# Editing a nanobody against the transcriptional repressor SdpR

Target, SdpR: MPDLLSQKFSALADPTRRAMLARLAEGEACVSDLAAPFLTEMSLPAVTKHVKVLEKAGLVEKSRDGQRRPCSLKPEALQDVNQWLEQYRQLWEESLDRLDEYLKSVTAAQAEQEKSNKNAPRTKSDGRKSK

Starting nanobody, numbered sequentially rather than by an antibody scheme: QVQLVESGGALVQPGGSLRLSCAASGFTVSDSEMRWYRQAPGKEREWVATIDSGEGITAYEDSVKGRFTISRDDARNTVYLQMNSLKPEDTAVYYCAKVLNDDEDTPLDLSWGQGTQVTVSS

Here is the predicted structure of the unmutated complex.
Amino acid sequence: MPDLLSQKFSALADPTRRAMLARLAEGEACVSDLAAPFLTEMSLPAVTKHVKVLEKAGLVEKSRDGQRRPCSLKPEALQDVNQWLEQYRQLWEESLDRLDEYLKSVTAAQAEQEKSNKNAPRTKSDGRKSK
Amino acid sequence: QVQLVESGGALVQPGGSLRLSCAASGFTVSDSEMRWYRQAPGKEREWVATIDSGEGITAYEDSVKGRFTISRDDARNTVYLQMNSLKPEDTAVYYCAKVLNDDEDTPLDLSWGQGTQVTVSS
Repeated sequence: MPDLLSQKFSALADPTRRAMLARLAEGEACVSDLAAPFLTEMSLPAVTKHVKVLEKAGLVEKSRDGQRRPCSLKPEALQDVNQWLEQYRQLWEESLDRLDEYLKSVTAAQAEQEKSNKNAPRTKSDGRKSK
Repeated sequence: QVQLVESGGALVQPGGSLRLSCAASGFTVSDSEMRWYRQAPGKEREWVATIDSGEGITAYEDSVKGRFTISRDDARNTVYLQMNSLKPEDTAVYYCAKVLNDDEDTPLDLSWGQGTQVTVSS
């Protein structure tokens, strides 16, 4: 049986399911309201299978009250997905920091070269032996 | 072999009510998702309402929600559309449809009836 984090990533790997979650982020909805935008392209059973995948992954819950049975996002359902992604944010920031340090060093070297050229005492043909 | 025959279309006044029927043969309506569509003059056919197989979960297009009710009579193998509080913009040919596929990876495929005309005007 796959672990819950894997189930969440699997559930999120579908654009229809992500659109459903975006709608539920605005508030709860019954299955019929959630399904309506998709019925031009798919059957109602196909839409309800997507909702079941979201529910099984722990991203969505259904009310048990009455015949409406609205769906809603489960609180903090994506916290472990976010925690997993966070470890990679630092790698990205470190790459940007290294680029920033390189750009600053090139700019500072140009400023120091210009300052040295203006203030350097003249040395007679001493031969900068760069050999 | 699948046949859908709509009936009950009529001329009604705004605010009136009408019940459409869709008699099905060649399959059992409770085993299929059944839908109503409508097509106004010069417009594309649009989804109106659906009733799912088995438990009969229903869904409606926003403009008809609260005014139209889809239902079925399994003993008569018939699907209904009760239309209340009718408006001139409800004027259209109404079609019954059977969903032929329920695979989430397959494009929607429908079998159609011949349609019944509903006209709402004073």

All structures and binding effects here are computed predictions, not experimental measurements.

## Candidate 1: serine in place of Asp52, aspartate in place of Asn101

Predicted affinity is lower than for the starting nanobody, which remains the baseline. The edits remove a negative charge from CDR2 and add one to CDR3. Neither design can be placed reliably on SdpR, so no contacts explain the difference.

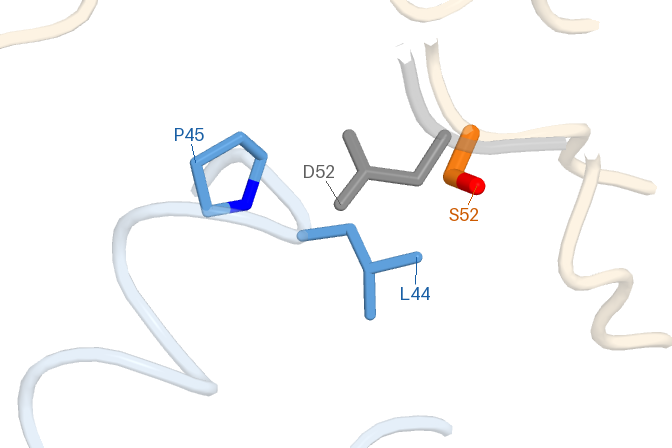
Serine (orange, new) in place of Asp52 (gray, old), with target Leu44 and Pro45 in blue. Each close-up shows one of several predicted models, with close polar atoms joined by dashes; only those that persist from model to model count as bonds in the text.

## Candidate 2: tyrosine in place of Ser53, aspartate in place of Glu104

The calculation disfavors this pair, and the baseline stays. CDR2 gains an aromatic ring, while an acidic side chain in CDR3 shortens by one carbon. The binding geometry is still unresolved, leaving the cause open.

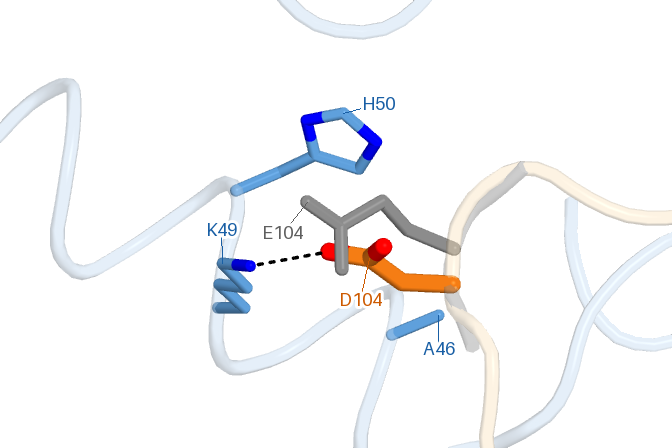
Aspartate in place of Glu104, with target Ala46, Lys49 and His50.

## Candidate 3: leucine in place of Ile57, tyrosine in place of Asp105

Computed binding goes up, and a well-defined complex appears. In CDR2, Leu57 rests against target Leu44, a natural pairing of nonpolar side chains. In CDR3, Tyr105 hydrogen-bonds to target Arg17 and lies against target His50. Tyrosine plausibly suits this site because it offers both a polar group and a flat packing surface that aspartate lacks. Either edit could drive the gain, and both enter the baseline.

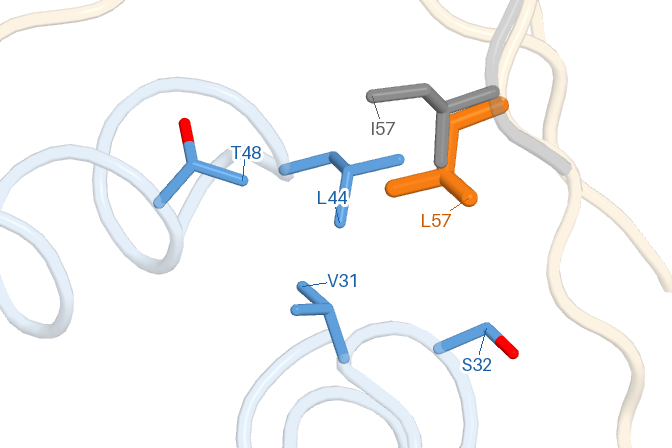
Leucine in place of Ile57, with target Val31, Ser32, Leu44 and Thr48.

## Candidate 4: methionine in place of Glu104, glycine in place of Thr106

Together these CDR3 edits are predicted to improve binding, and both are carried forward. Like the glutamate, Met104 lies against target Lys49 and His50 and has a backbone hydrogen bond to His50, though the contact with target Ala46 is gone. An uncharged, flexible chain therefore seems adequate here. Position 106 makes no lasting contact before or after, so any contribution from glycine may come through loop shape.

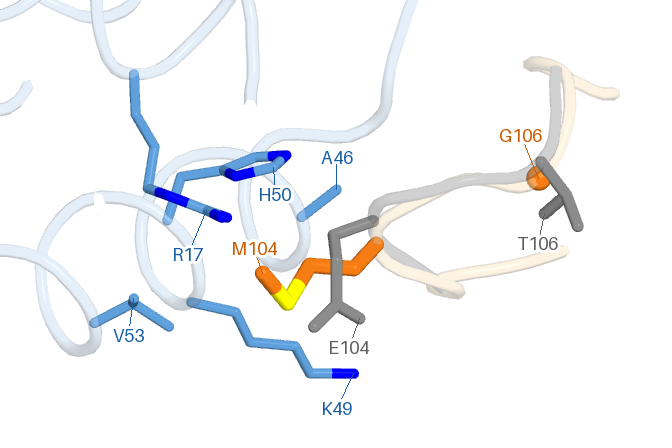
Methionine in place of Glu104 and glycine in place of Thr106, with target Lys49, His50 and Val53.

## Candidate 5: methionine in place of Glu33, histidine in place of Tyr105

Predicted affinity is much lower, with no dependable placement on the target. In the baseline, Glu33 of CDR1 sits against target Ser43, Leu44 and Pro45 and hydrogen-bonds to the Leu44 backbone. Methionine is a poor substitute for that acceptor, and histidine may be too short to reach target Arg17 as Tyr105 does. Neither edit is kept.

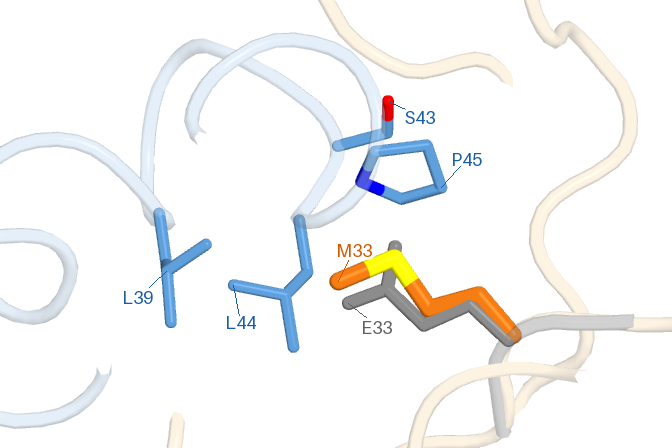
Methionine in place of Glu33, overlaid on the baseline pose, with target Ser43, Leu44 and Pro45.

## Candidate 6: alanine in place of Thr58, asparagine in place of Ala59

Computed binding goes down sharply, and the complex becomes uncertain. Both CDR2 positions lie near target Ser32, which Thr58 only grazes and Ala59 rests against. The larger asparagine may crowd that spot, or losing threonine may unsettle the local backbone. The baseline stands.

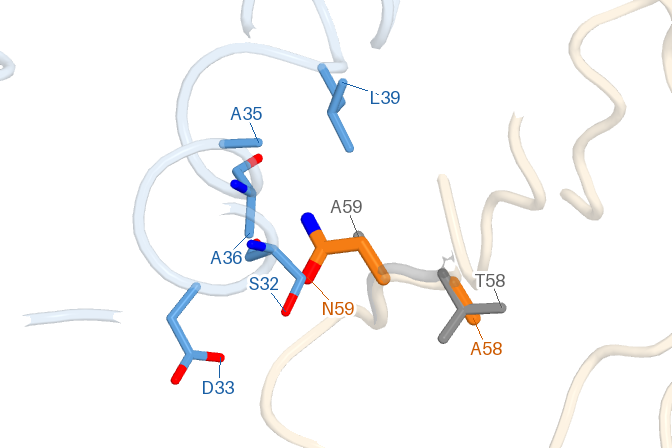
Alanine in place of Thr58 and asparagine in place of Ala59, overlaid on the baseline pose, with target Ser32, Asp33 and Ala36.

## Candidate 7: arginine in place of Glu33, glutamate in place of Thr50

This pair is strongly disfavored by the calculation and is dropped. No clear binding mode remains. Arginine's side chain cannot accept the hydrogen bond that Glu33 takes from the target Leu44 backbone. Thr50 in CDR2 lightly brushes target Leu39 and Leu44, so glutamate there may put a charge in nonpolar surroundings.

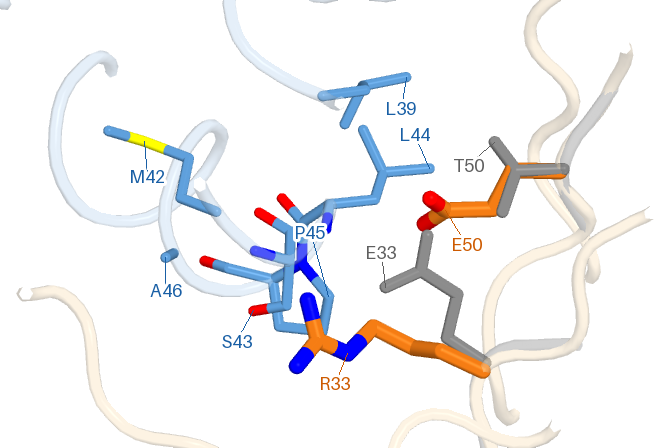
Arginine in place of Glu33 and glutamate in place of Thr50, overlaid on the baseline pose, with target Leu39 and Leu44.

## Candidate 8: leucine in place of Asp52, tyrosine in place of Asp102

The edits are predicted to impair binding severely, leaving no reliable complex. In the baseline, which is retained, Asp52 touches target Leu44 and Pro45. Asp102 of CDR3 also meets Pro45 and holds target Lys49 through a salt bridge and a backbone hydrogen bond. Two bulkier side chains may not fit around the rigid proline.

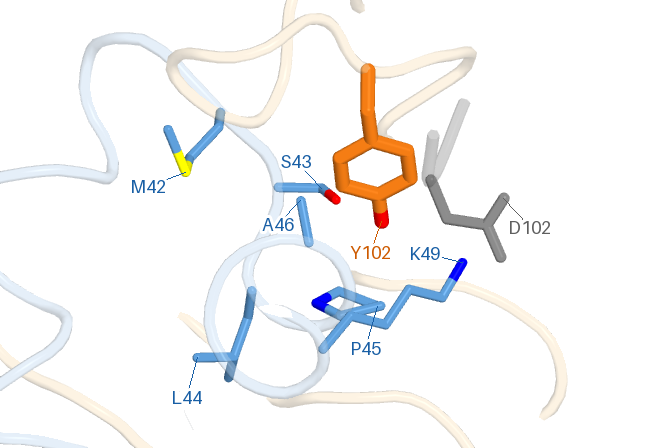
Tyrosine in place of Asp102, overlaid on the baseline pose, with target Pro45 and Lys49.

## Candidate 9: glutamate in place of Asp52, tyrosine in place of Asp102

Again predicted affinity is far lower, the geometry is unresolved, and the baseline holds. Keeping the charge at position 52 does not rescue the design. Suspicion falls on the shared tyrosine near target Pro45, although both replacements for Asp52 could also be harmful.

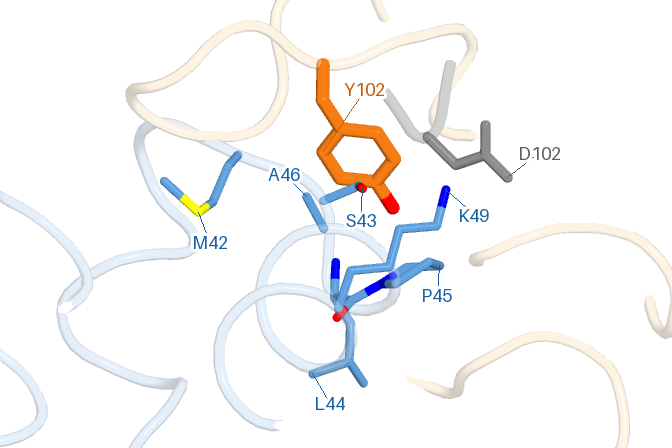
Tyrosine in place of Asp102, overlaid on the baseline pose, with target Ser43, Pro45 and Lys49.

## Candidate 10: phenylalanine in place of Arg35, threonine in place of Met104

The calculation heavily disfavors these edits and finds no convincing placement, so neither is kept. Arg35 in CDR1 leans on target Leu39 and hydrogen-bonds to the target backbone at Leu39 and Met42. A phenyl ring cannot donate those bonds. Short, branched threonine probably also covers less of target Lys49 and His50 than methionine does.

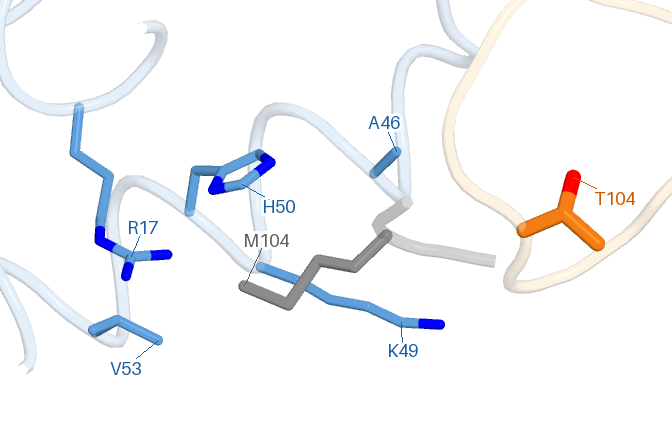
Threonine in place of Met104, overlaid on the baseline pose, with target Lys49 and His50.

## Candidate 11: tyrosine in place of Leu57, glycine in place of Asp102

Computed binding goes down steeply, with no trustworthy complex, and the baseline is unchanged. Its Leu57 nestles against target Val31 and Leu44, where tyrosine may be too large. Glycine removes the side chain that reaches target Pro45 and Lys49 and may loosen CDR3.

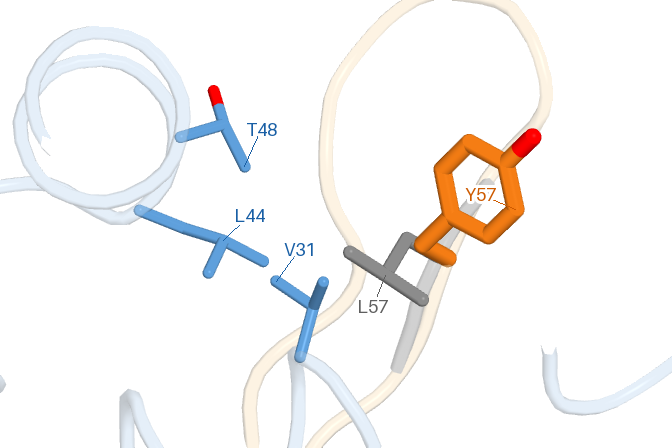
Tyrosine in place of Leu57, overlaid on the baseline pose, with target Val31 and Leu44.

## Candidate 12: tryptophan in place of Glu33, phenylalanine in place of Asp102

With these two rings, predicted affinity is much lower and the orientation is uncertain. Both original acids touch target Pro45 and make polar contacts nearby. Aromatic replacements likely crowd this stretch while giving up Glu33's bond to the target backbone. The pair is discarded.

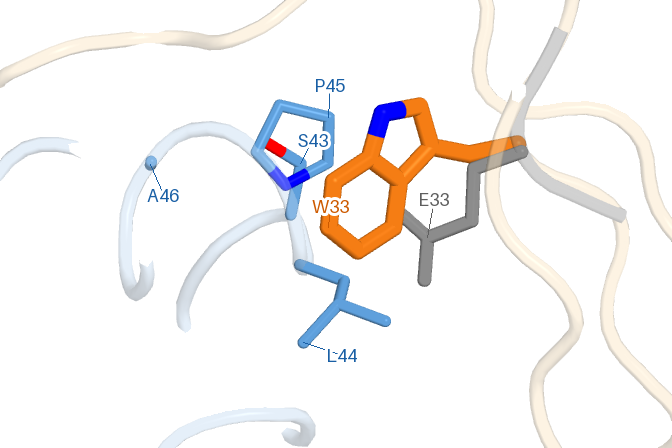
Tryptophan in place of Glu33, overlaid on the baseline pose, with target Ser43, Leu44 and Pro45.

## Candidate 13: isoleucine in place of Leu57, glutamate in place of Met104

Restoring these starting residues is predicted to impair binding greatly, and the baseline stays. The defined complex is lost even though Tyr105 remains. Glu104 is compatible with such a complex in candidate 3, which hints that isoleucine, branched nearer the backbone, fits target Val31 and Leu44 poorly. That candidate also has Thr106, however, so the comparison is imperfect.

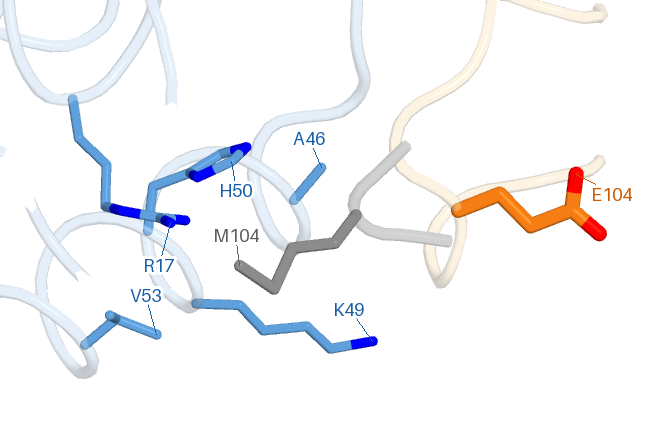
Glutamate in place of Met104, overlaid on the baseline pose, with target Lys49, His50 and Val53.

## Candidate 14: phenylalanine in place of Asp52, methionine in place of Leu57

Computed binding goes down by a wide margin, and no placement is secure. Both baseline residues touch target Leu44, so a large ring and a longer chain may compete for room there. Nonpolar character alone appears insufficient, and neither edit is adopted.

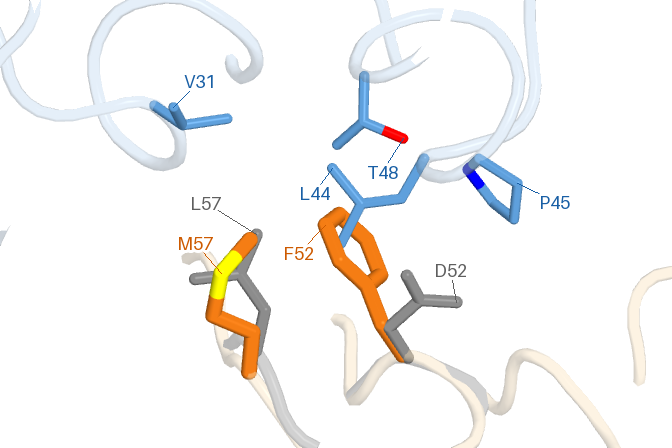
Phenylalanine in place of Asp52 and methionine in place of Leu57, overlaid on the baseline pose, with target Val31, Leu44 and Pro45.

## Candidate 15: arginine in place of Glu33, tryptophan in place of Tyr105

This combination is strongly disfavored by the calculation, yields no clear complex and is set aside. Tryptophan keeps an aromatic face for target His50 but lacks tyrosine's hydroxyl for bonding to target Arg17. Arginine again removes the acceptor facing the target Leu44 backbone, and either loss could be responsible.

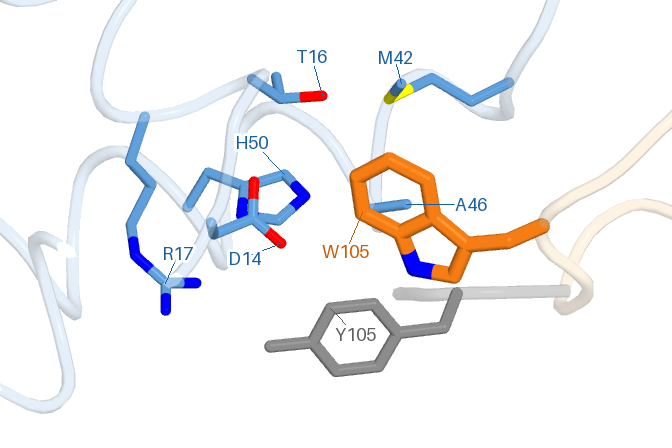
Tryptophan in place of Tyr105, with target Asp14, Arg17 and His50.

## Candidate 16: glycine in place of Ser53, serine in place of Asp102

Predicted affinity is higher, and both edits join the baseline. Ser102 keeps the contact with target Pro45 and the backbone hydrogen bond to target Lys49 but gives up the salt bridge. Given the tyrosine, phenylalanine and glycine candidates, a small polar side chain may matter more here than charge.

Position 53 in CDR2 has no persistent target contact either way. Elsewhere, Thr58 gains a backbone hydrogen bond to target Ser32, while Met104 loses its own to target His50. The loops seem to resettle, and neither edit can be credited alone.

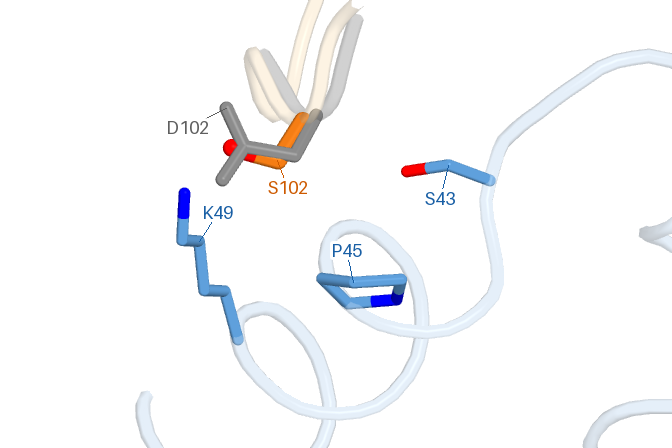
Serine in place of Asp102, with target Ser43, Pro45 and Lys49.

## The resulting design and what SdpR favors

Candidate 16 is the best design overall, with far higher predicted affinity than the start and an interface modelled with moderate confidence. Its new residues are Gly53, Leu57, Ser102, Met104, Tyr105 and Gly106.

Final sequence: QVQLVESGGALVQPGGSLRLSCAASGFTVSDSEMRWYRQAPGKEREWVATIDGGEGLTAYEDSVKGRFTISRDDARNTVYLQMNSLKPEDTAVYYCAKVLNSDMYGPLDLSWGQGTQVTVSS

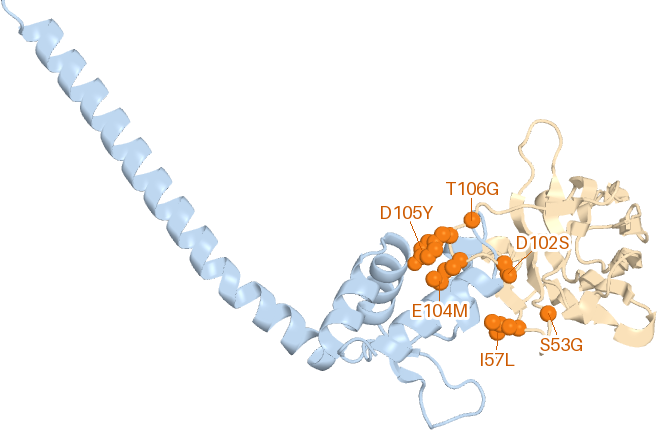
The whole complex, with SdpR pale blue, the nanobody pale orange and side chains that differ from the start as orange spheres.

Around target Leu39 to Pro45, the predictions favor hydrogen bonds to the backbone, with Glu33 as acceptor and Arg35 as donor, and compact polar residues at binder positions 52 and 102. They favor Leu57 against target Val31 and Leu44, the long uncharged Met104 across target Lys49, His50 and Val53, and Tyr105's ring and hydroxyl at target His50 and Arg17.

Supporting these, Thr58 and the small Ala59 meet target Ser32, and Leu108 covers target Glu41 to Ser43. From the framework, Trp47 rests on target Ala36 and Leu39, and Lys65 forms a salt bridge with target Asp33. No candidate tests Trp47, Lys65 or Leu108.

Because every edit comes paired, individual preferences remain inferences. Within that limit, the predictions favor keeping Glu33, Arg35, Leu57 and Tyr105, and avoiding added bulk at binder positions 52, 59 and 102.